Interviewer: The target is a YybH family protein from Aromatoleum evansii: MNKPVYTTALEAEAAFYDALARSDLDAMMQVWSEDDEVVCIHPDGARIVGLRAVHESWRQLFAGGTRLAVSVSQRIVAGNSLLATHNVIEHVALPGDERIAPPMIATNIYASGPRGWKMIMHHASPALETQHAVTHDGPRIVH

The starting binder is a nanobody, numbered sequentially along its chain: EVQLVESGGGLVQAGGSLRLSCVASGIIHKYSRMAWYRQPPGNERDWVATIVAFYTFYADSVKGRFTVSRDNAKNTLYLQMNSLEPEDTATYYCWDDNNKIWGQGTLVTVSS

Folding the sequences together gives this model.
Amino acid sequence: MNKPVYTTALEAEAAFYDALARSDLDAMMQVWSEDDEVVCIHPDGARIVGLRAVHESWRQLFAGGTRLAVSVSQRIVAGNSLLATHNVIEHVALPGDERIAPPMIATNIYASGPRGWKMIMHHASPALETQHAVTHDGPRIVH
Amino acid sequence: EVQLVESGGGLVQAGGSLRLSCVASGIIHKYSRMAWYRQPPGNERDWVATIVAFYTFYADSVKGRFTVSRDNAKNTLYLQMNSLEPEDTATYYCWDDNNKIWGQGTLVTVSS
């Protein structure tokens, strides 16, 4: 069977989150680039460099075979014809349950190459209450 | 063979806090799905909280008051229970979904 070829970064991202939701290691590793040095940073702060290490990291995460309901929102896109950066908010629930885990913020980077669009970096972290944010609708700050 | 042992239960006043521990005696897979359940006296066992990978989920009755976490180096699942109410009185059980096993339970009694 031929491996899928993603024609856009958005297709690659859809495949990434589908593989995550299904704990599908083979599908996950088809999303990652084989031609570039890749980096994966999991929400616990583990920084994983190189395709072999990234593969092993996803294998460990998927070992239990857990199915999740995964969606993303508030996608911010930047890039050009060769490189795409997506920033998203990740929403995760257990299948058949409307209860949602605390969200994660992710930056996903995709590169276009001979085998289509592939992920070269995934960085997710817990969405924390902003301690430095200035609210647009809050009290006016007086100088 | 994996066995789960809960501890940390006891008598506590309403509004108080307790931290429950569930220690595994065998290999628990990193990121595995584990959960806390509770059985109030004379009632069925109710789901409390689940942890899988980096994600946590809570029953509505405990959301914002209870926090599930784990320490993989210690093979231990935790339940931090804050702002306890008399309705939280129950025997609390640890569940390992990968191995399909229960712990023996630890009793929590919340007095008015």
């Amino acid at each position: 069977m031929n491996k899928p070829v993603y024609t856009t970064a958005l297709e690659a991202e859809a495949a990434f989150y589908d593989a995550l939701a299904r704990s599908d290691l083979d599908a996950m590793m088809q999303v990652w680039s084989e031609d570039d040095e890749v980096v994966c940073i999991h929400p616990d702060g583990a920084r994983i460099v190189g395709l072999r290490a990234v593969h092993e990291s996803w294998r460990q995460l998927f070992a239990g075979g857990t199915r999740l309901a995964v969606s993303v929102s508030q996608r911010i896109v930047a890039g050009n014809s060769l490189l795409a950066t997506h920033n998203v908010i990740e929403h995760v629930a257990l299948p058949g349950d409307e209860r949602i885990a605390p969200p994660m913020i992710a930056t996903n980077i995709y590169a276009s190459g001979p085998r289509g669009w592939k992920m070269i970096m995934h960085h997710a972290s817990p969405a924390l209450e902003t301690q430095h944010a200035v609210t647009h609708d809050g009290p006016r700050i007086v100088h | 063979e994996v066995q789960l042992v809960e501890s940390g239960g006891g008598l506590v006043q309403a509004g108080g806090s307790l931290r429950l521990s569930c220690v595994a005696s065998g290999i628990i897979h990193k990121y595995s799905r584990m959960a806390w359940y509770r059985q109030p006296p004379g009632n069925e066992r109710d789901w409390v909280a689940t942890i899988v990978a980096f994600y946590t989920f809570y029953a509505d009755s405990v959301k914002g008051r209870f926090t599930v976490s784990r320490d993989n180096a210690k093979n231990t699942l935790y339940l931090q229970m804050n702002s306890l109410e008399p309705e939280d009185t129950a025997t609390y059980y640890c569940w390992d979904d990968n191995n399909k096993i229960w712990g023996q339970g630890t009793l929590v009694t919340v007095s008015s």

Where does it sit?

Designer: The target's site spans helix residues Gln60, Leu61 and Ala63, strand residues His42, Val92 and Met104, and loops including Pro43, Asp44, Thr66, Leu68, Leu94, Pro95 and Arg99 to Pro102. The nanobody meets it through CDR1, CDR2 and nearby framework. Structures and outcomes here all come from computation, not experiment. Each variant is compared with the template, the best design so far.

Interviewer: What should we expect from valine in place of Tyr31 and tyrosine in place of Arg33, both in CDR1?

Designer: Binding is likely impaired. Val31 keeps the contacts with the target's Gln60 and Leu61, but Tyr33 only grazes Leu94, which arginine rests against. Either replacement could be responsible.

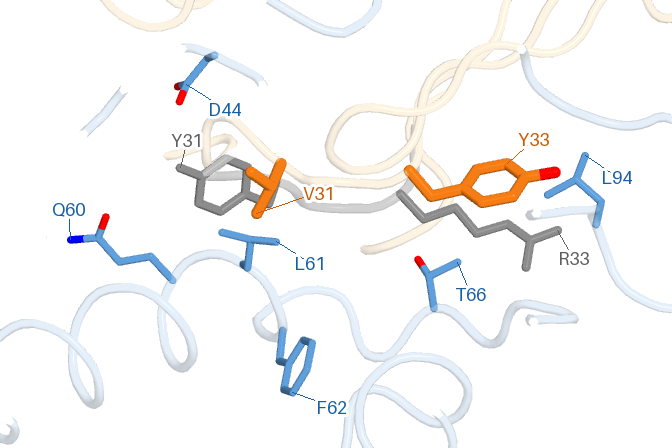
Valine at 31 and tyrosine at 33 near target Gln60, Leu61 and Leu94, with old side chains gray, new ones orange and target residues blue. In every panel, a dashed line is a polar contact in that particular model; the discussion ignores those that don't recur across predictions.

Interviewer: How would you classify lysine in place of Tyr55 in CDR2, with serine in place of Asn98 in CDR3?

Designer: Strongly detrimental in the prediction, with no reliable pose. Asn98 has no stable contact, whereas Tyr55 lies against the target's Leu68, Val92, Ala101 and Met104. A charge probably suits that nonpolar patch poorly.

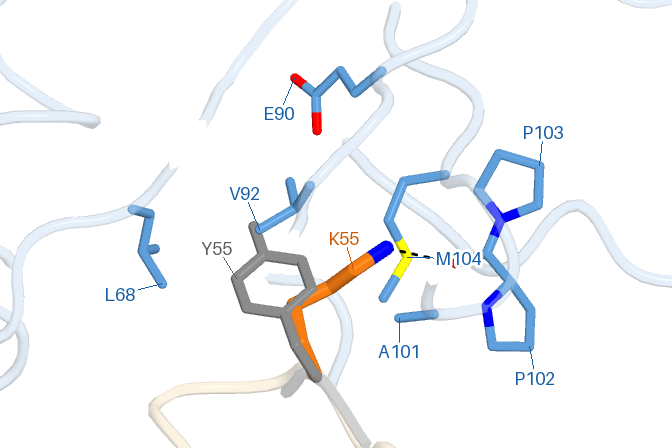
Lysine at 55 with target Leu68, Val92, Ala101 and Met104.

Interviewer: Does leucine in place of Val52, with tryptophan in place of Phe54, loosen binding?

Designer: No, it is predicted to tighten, and this becomes the template. Leu52 keeps the target's Thr66 and reaches Leu68, which the binder's Tyr55 gives up. Trp54 retains His42, Pro43, Asp44 and Leu61, adding Met104. The larger CDR2 side chains may fill the site better, though their shares are inseparable.

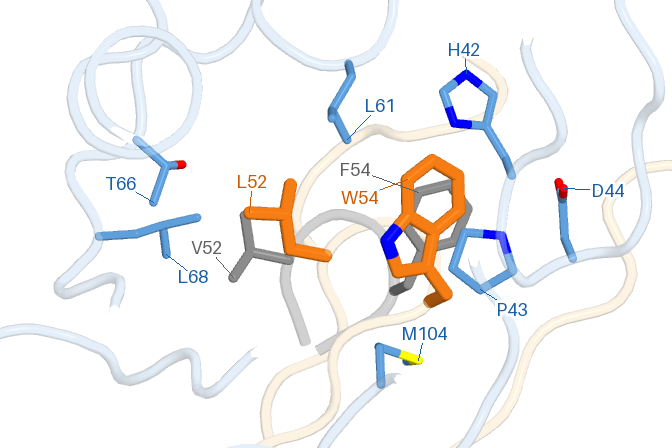
Leucine at 52 and tryptophan at 54 with target His42, Leu61, Thr66 and Leu68.

Interviewer: What does isoleucine in place of Phe57, in CDR2, do to engagement?

Designer: It is predicted to be much weaker. The ring covers the target's Val92 to Leu94 and Arg99 to Ala101; isoleucine reaches only Leu94, Asp97 and Ala101. The binder's Tyr31 also loses its hydrogen bond to Asp44, and new polar contacts elsewhere apparently cannot compensate.

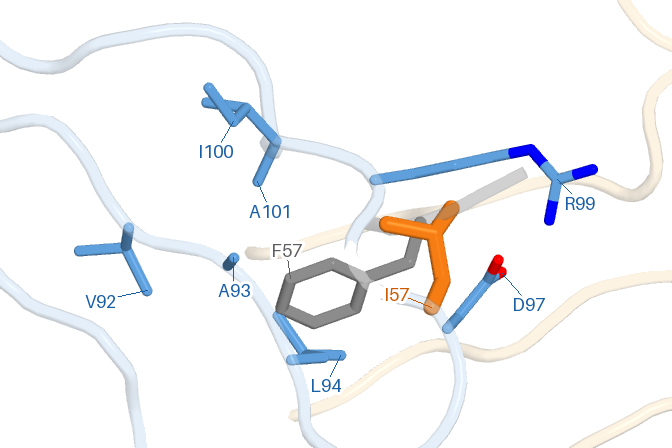
Isoleucine at 57 with target Leu94, Asp97 and Ala101.

Interviewer: Would valine in place of Phe57 boost affinity?

Designer: No, predicted affinity goes down. Valine holds the target's Leu94, Arg99 and Ala101 but loses Val92, Ala93 and Ile100, and Tyr31's hydrogen bond disappears again. The template keeps phenylalanine.

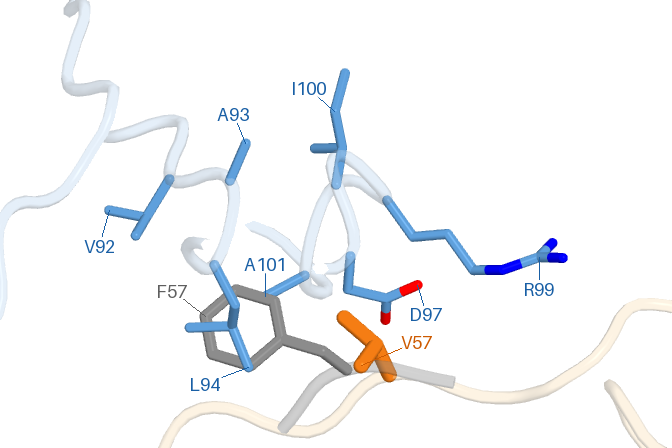
Valine at 57 with target Leu94, Arg99, Ile100 and Ala101.

Interviewer: What is the outlook for aspartate in place of Tyr31 and isoleucine in place of Trp54?

Designer: Binding is likely severely impaired, and no convincing pose emerges. Both rings that meet the target's Asp44 and Leu61 are gone. Lost packing and repulsion between the aspartates are both plausible causes.

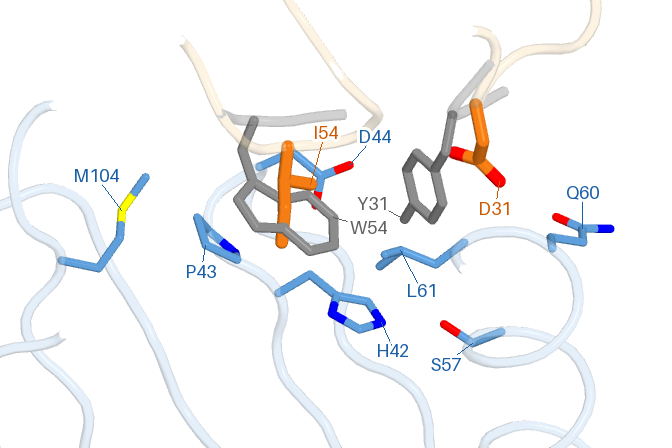
Aspartate at 31 and isoleucine at 54 with target His42, Asp44, Gln60 and Leu61.

Interviewer: How do you rate proline in place of His29, valine in place of Phe57 and threonine in place of Asn98?

Designer: Enhancing, by prediction, so all three enter the template. Val57 now retains the target's Ile100, and the binder's Tyr55 gains Leu94, though Leu52 loses Leu68. Neither Pro29 nor Thr98 makes a lasting contact, so the contacts hardly explain the gain. Since valine alone fares worse, its partners seem to matter; proline might stiffen CDR1.

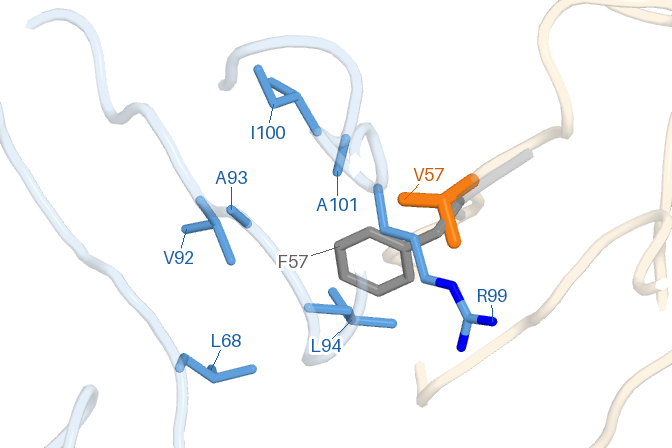
Valine at 57 with target Leu94, Arg99, Ile100 and Ala101.

Interviewer: Take glutamine in place of Lys30, glycine in place of Leu52 and serine in place of Thr56. Is binding looser?

Designer: Yes, far looser in the model, with no dependable pose. Lys30 and Thr56 only brush the target, while Leu52 rests on its Thr66 and Leu94. Glycine is the likeliest cause, removing that packing and making CDR2 more flexible.

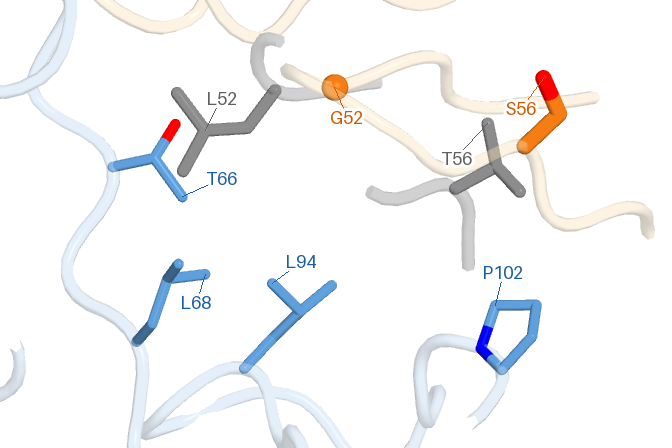
Glycine at 52 and serine at 56 with target Thr66, Leu94 and Pro102.

Interviewer: What follows from leucine in place of Thr50, tyrosine in place of Leu52 and alanine in place of Tyr55?

Designer: Probably much weaker engagement; the complex cannot be placed with confidence. All three original residues touch the target's Leu94. Two larger side chains may crowd it, while alanine would leave the neighboring patch bare.

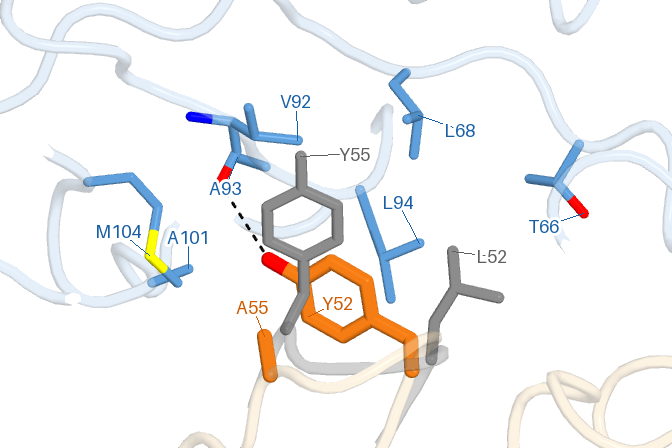
Tyrosine at 52 and alanine at 55 with target Thr66, Val92, Leu94 and Met104.

Interviewer: Would lysine in place of Tyr31, with tryptophan in place of Tyr55, raise affinity?

Designer: No, computed affinity falls. Lys31 keeps the target's Leu61 but loses Gln60 and the hydrogen bond to Asp44. Trp55 trades Leu94 and Met104 for Leu61 and Leu68, suggesting that the bigger ring sits differently.

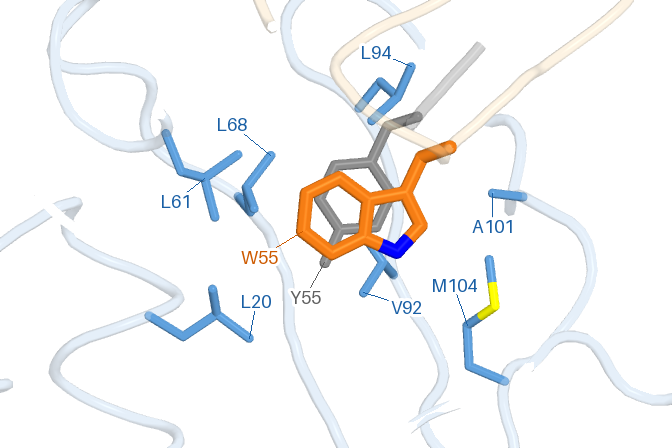
Tryptophan at 55 with target Leu61, Leu68, Val92 and Ala101.

Interviewer: How should isoleucine in place of Leu52, with phenylalanine in place of Tyr58, compare?

Designer: Binding is likely much impaired. Ile52 loses the target's Thr66, and the binder's Tyr55 loses Leu94, although Phe58 gains a backbone hydrogen bond to Arg99. Isoleucine branches nearer the backbone and may fit less well, but it is not tried alone.

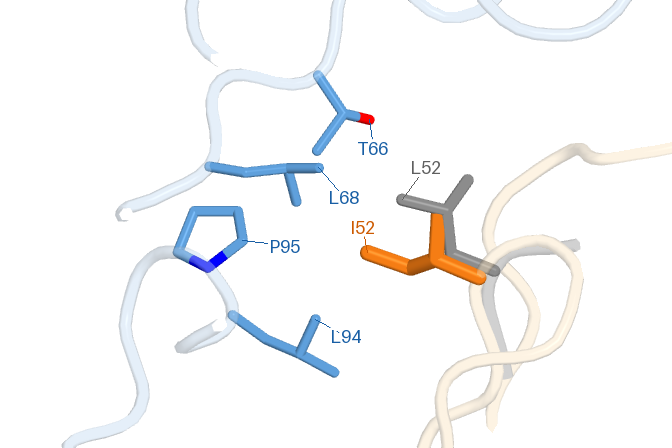
Isoleucine at 52 with target Thr66, Leu68 and Leu94.

Interviewer: How would you class proline in place of Tyr55?

Designer: As highly detrimental in the prediction, leaving no trustworthy pose. Proline lacks the reach to cover the target's Val92, Leu94, Ala101 and Met104, and may distort CDR2.

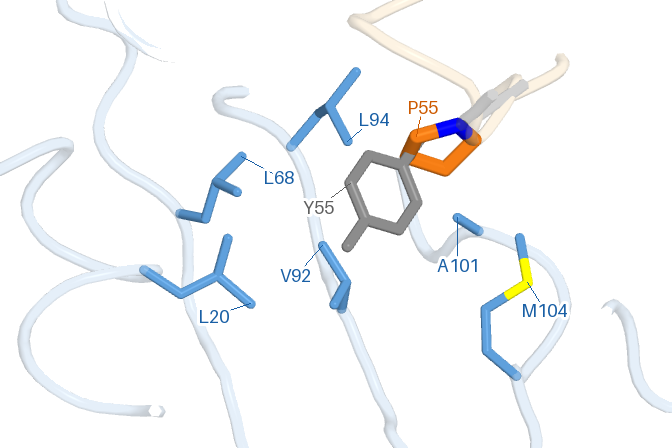
Proline at 55, overlaid on the template's pose, with target Val92, Leu94, Ala101 and Met104.

Interviewer: Does histidine in place of Tyr55 bind less tightly?

Designer: Yes, much less, as modelled. It touches the same target residues, while the binder's Val57 loses Ile100 and its Asp60 gains a salt bridge to Arg99. The contacts explain little; perhaps a smaller, more polar ring buries less favorably here.

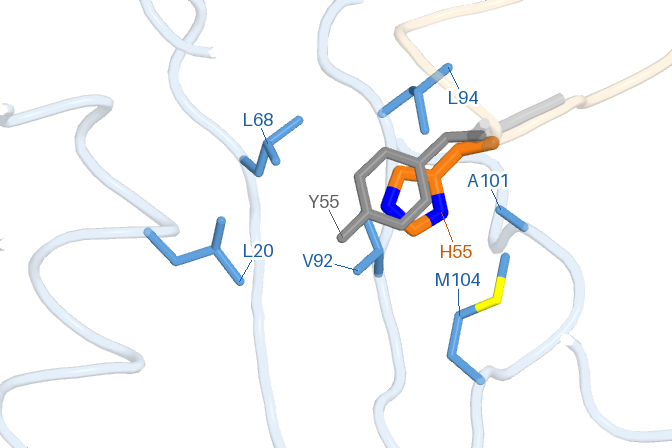
Histidine at 55 with target Val92, Leu94, Ala101 and Met104.

Interviewer: What consequence do you predict for leucine in place of Arg33?

Designer: Probably stronger engagement, and it joins the template. Arginine only skims the target's Thr66 and Pro95, whereas leucine settles against Pro95. The binder's Pro29 also gains Ala63, and Leu52 regains Leu68. A compact, uncharged side chain seems to suit proline's nonpolar ring.

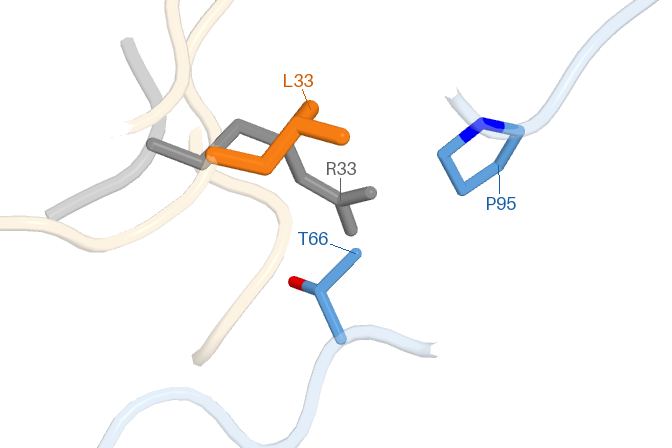
Leucine at 33 with target Thr66 and Pro95.

Interviewer: Would tyrosine in place of Lys30, methionine in place of Trp54 and phenylalanine in place of Tyr55 increase affinity?

Designer: No, predicted affinity drops sharply. Tyr30 gives up lysine's hydrogen bond to the target's Gln60, and Met54 loses Leu61. Phe55 keeps tyrosine's contacts, so the first two look more suspect, though the missing hydroxyl could matter.

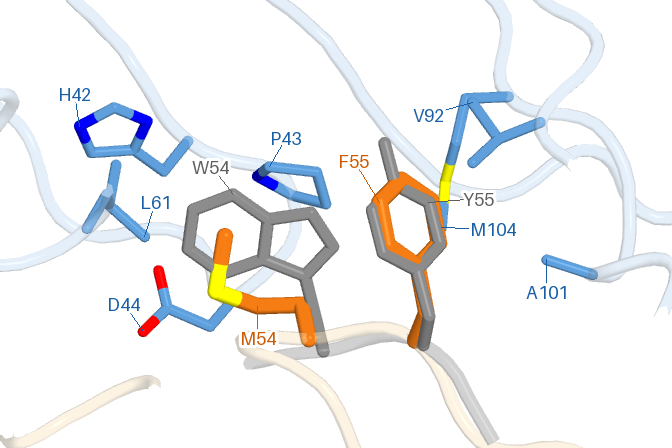
Methionine at 54 and phenylalanine at 55 with target His42, Leu61, Val92 and Met104.

Interviewer: What do you expect from asparagine in place of Thr50, in CDR2?

Designer: Likely comparable binding, so threonine stays. Asparagine keeps the target's Leu94 and adds hydrogen bonds to Arg99 and the backbone of Pro95, while the binder's Leu52 loses Leu68. The new bonds may merely offset that loss and the cost of displacing water.

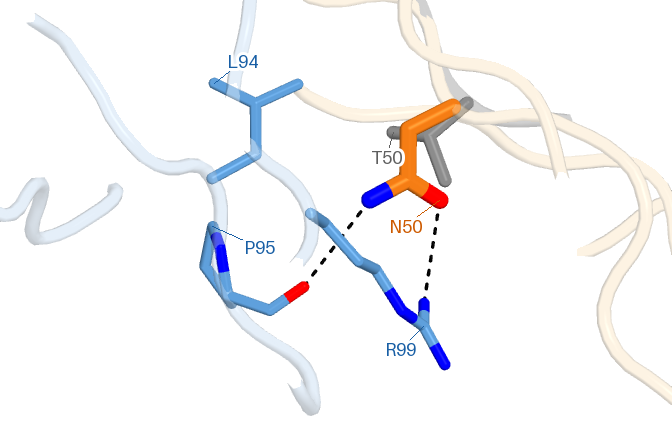
Asparagine at 50 with target Leu94, Pro95 and Arg99.

Interviewer: Which design comes out best overall?

Designer: The one carrying Pro29, Leu33, Leu52, Trp54, Val57 and Thr98. It has a confidently modelled interface and is predicted to bind far better than the start: EVQLVESGGGLVQAGGSLRLSCVASGIIPKYSLMAWYRQPPGNERDWVATILAWYTVYADSVKGRFTVSRDNAKNTLYLQMNSLEPEDTATYYCWDDTNKIWGQGTLVTVSS

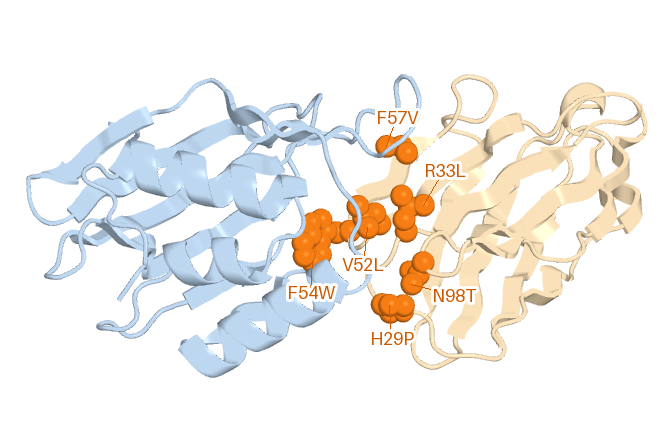
The final complex, target pale blue and binder pale orange, with side chains that differ from the start as orange spheres.

Interviewer: What does this target want from a binder?

Designer: The predictions favor well-fitted, largely nonpolar packing led by CDR2: tryptophan at 54 against the target's His42 to Asp44 and Leu61, tyrosine at 55 over Val92, Leu94, Ala101 and Met104, and leucine at 52 on Thr66, Leu68 and Leu94. In CDR1 they favor leucine at 33 against Pro95, and retaining Lys30 and Tyr31 beside Gln60. Position 50 accepts threonine or asparagine.

They disfavor proline or histidine at 55, and every tested combination that otherwise replaces Tyr55 or removes Tyr31, Leu52 or Trp54. Shrinking Phe57 is disfavored on its own, with valine succeeding only alongside Pro29 and Thr98. Extra hydrogen bonds alone do not assure better predicted binding.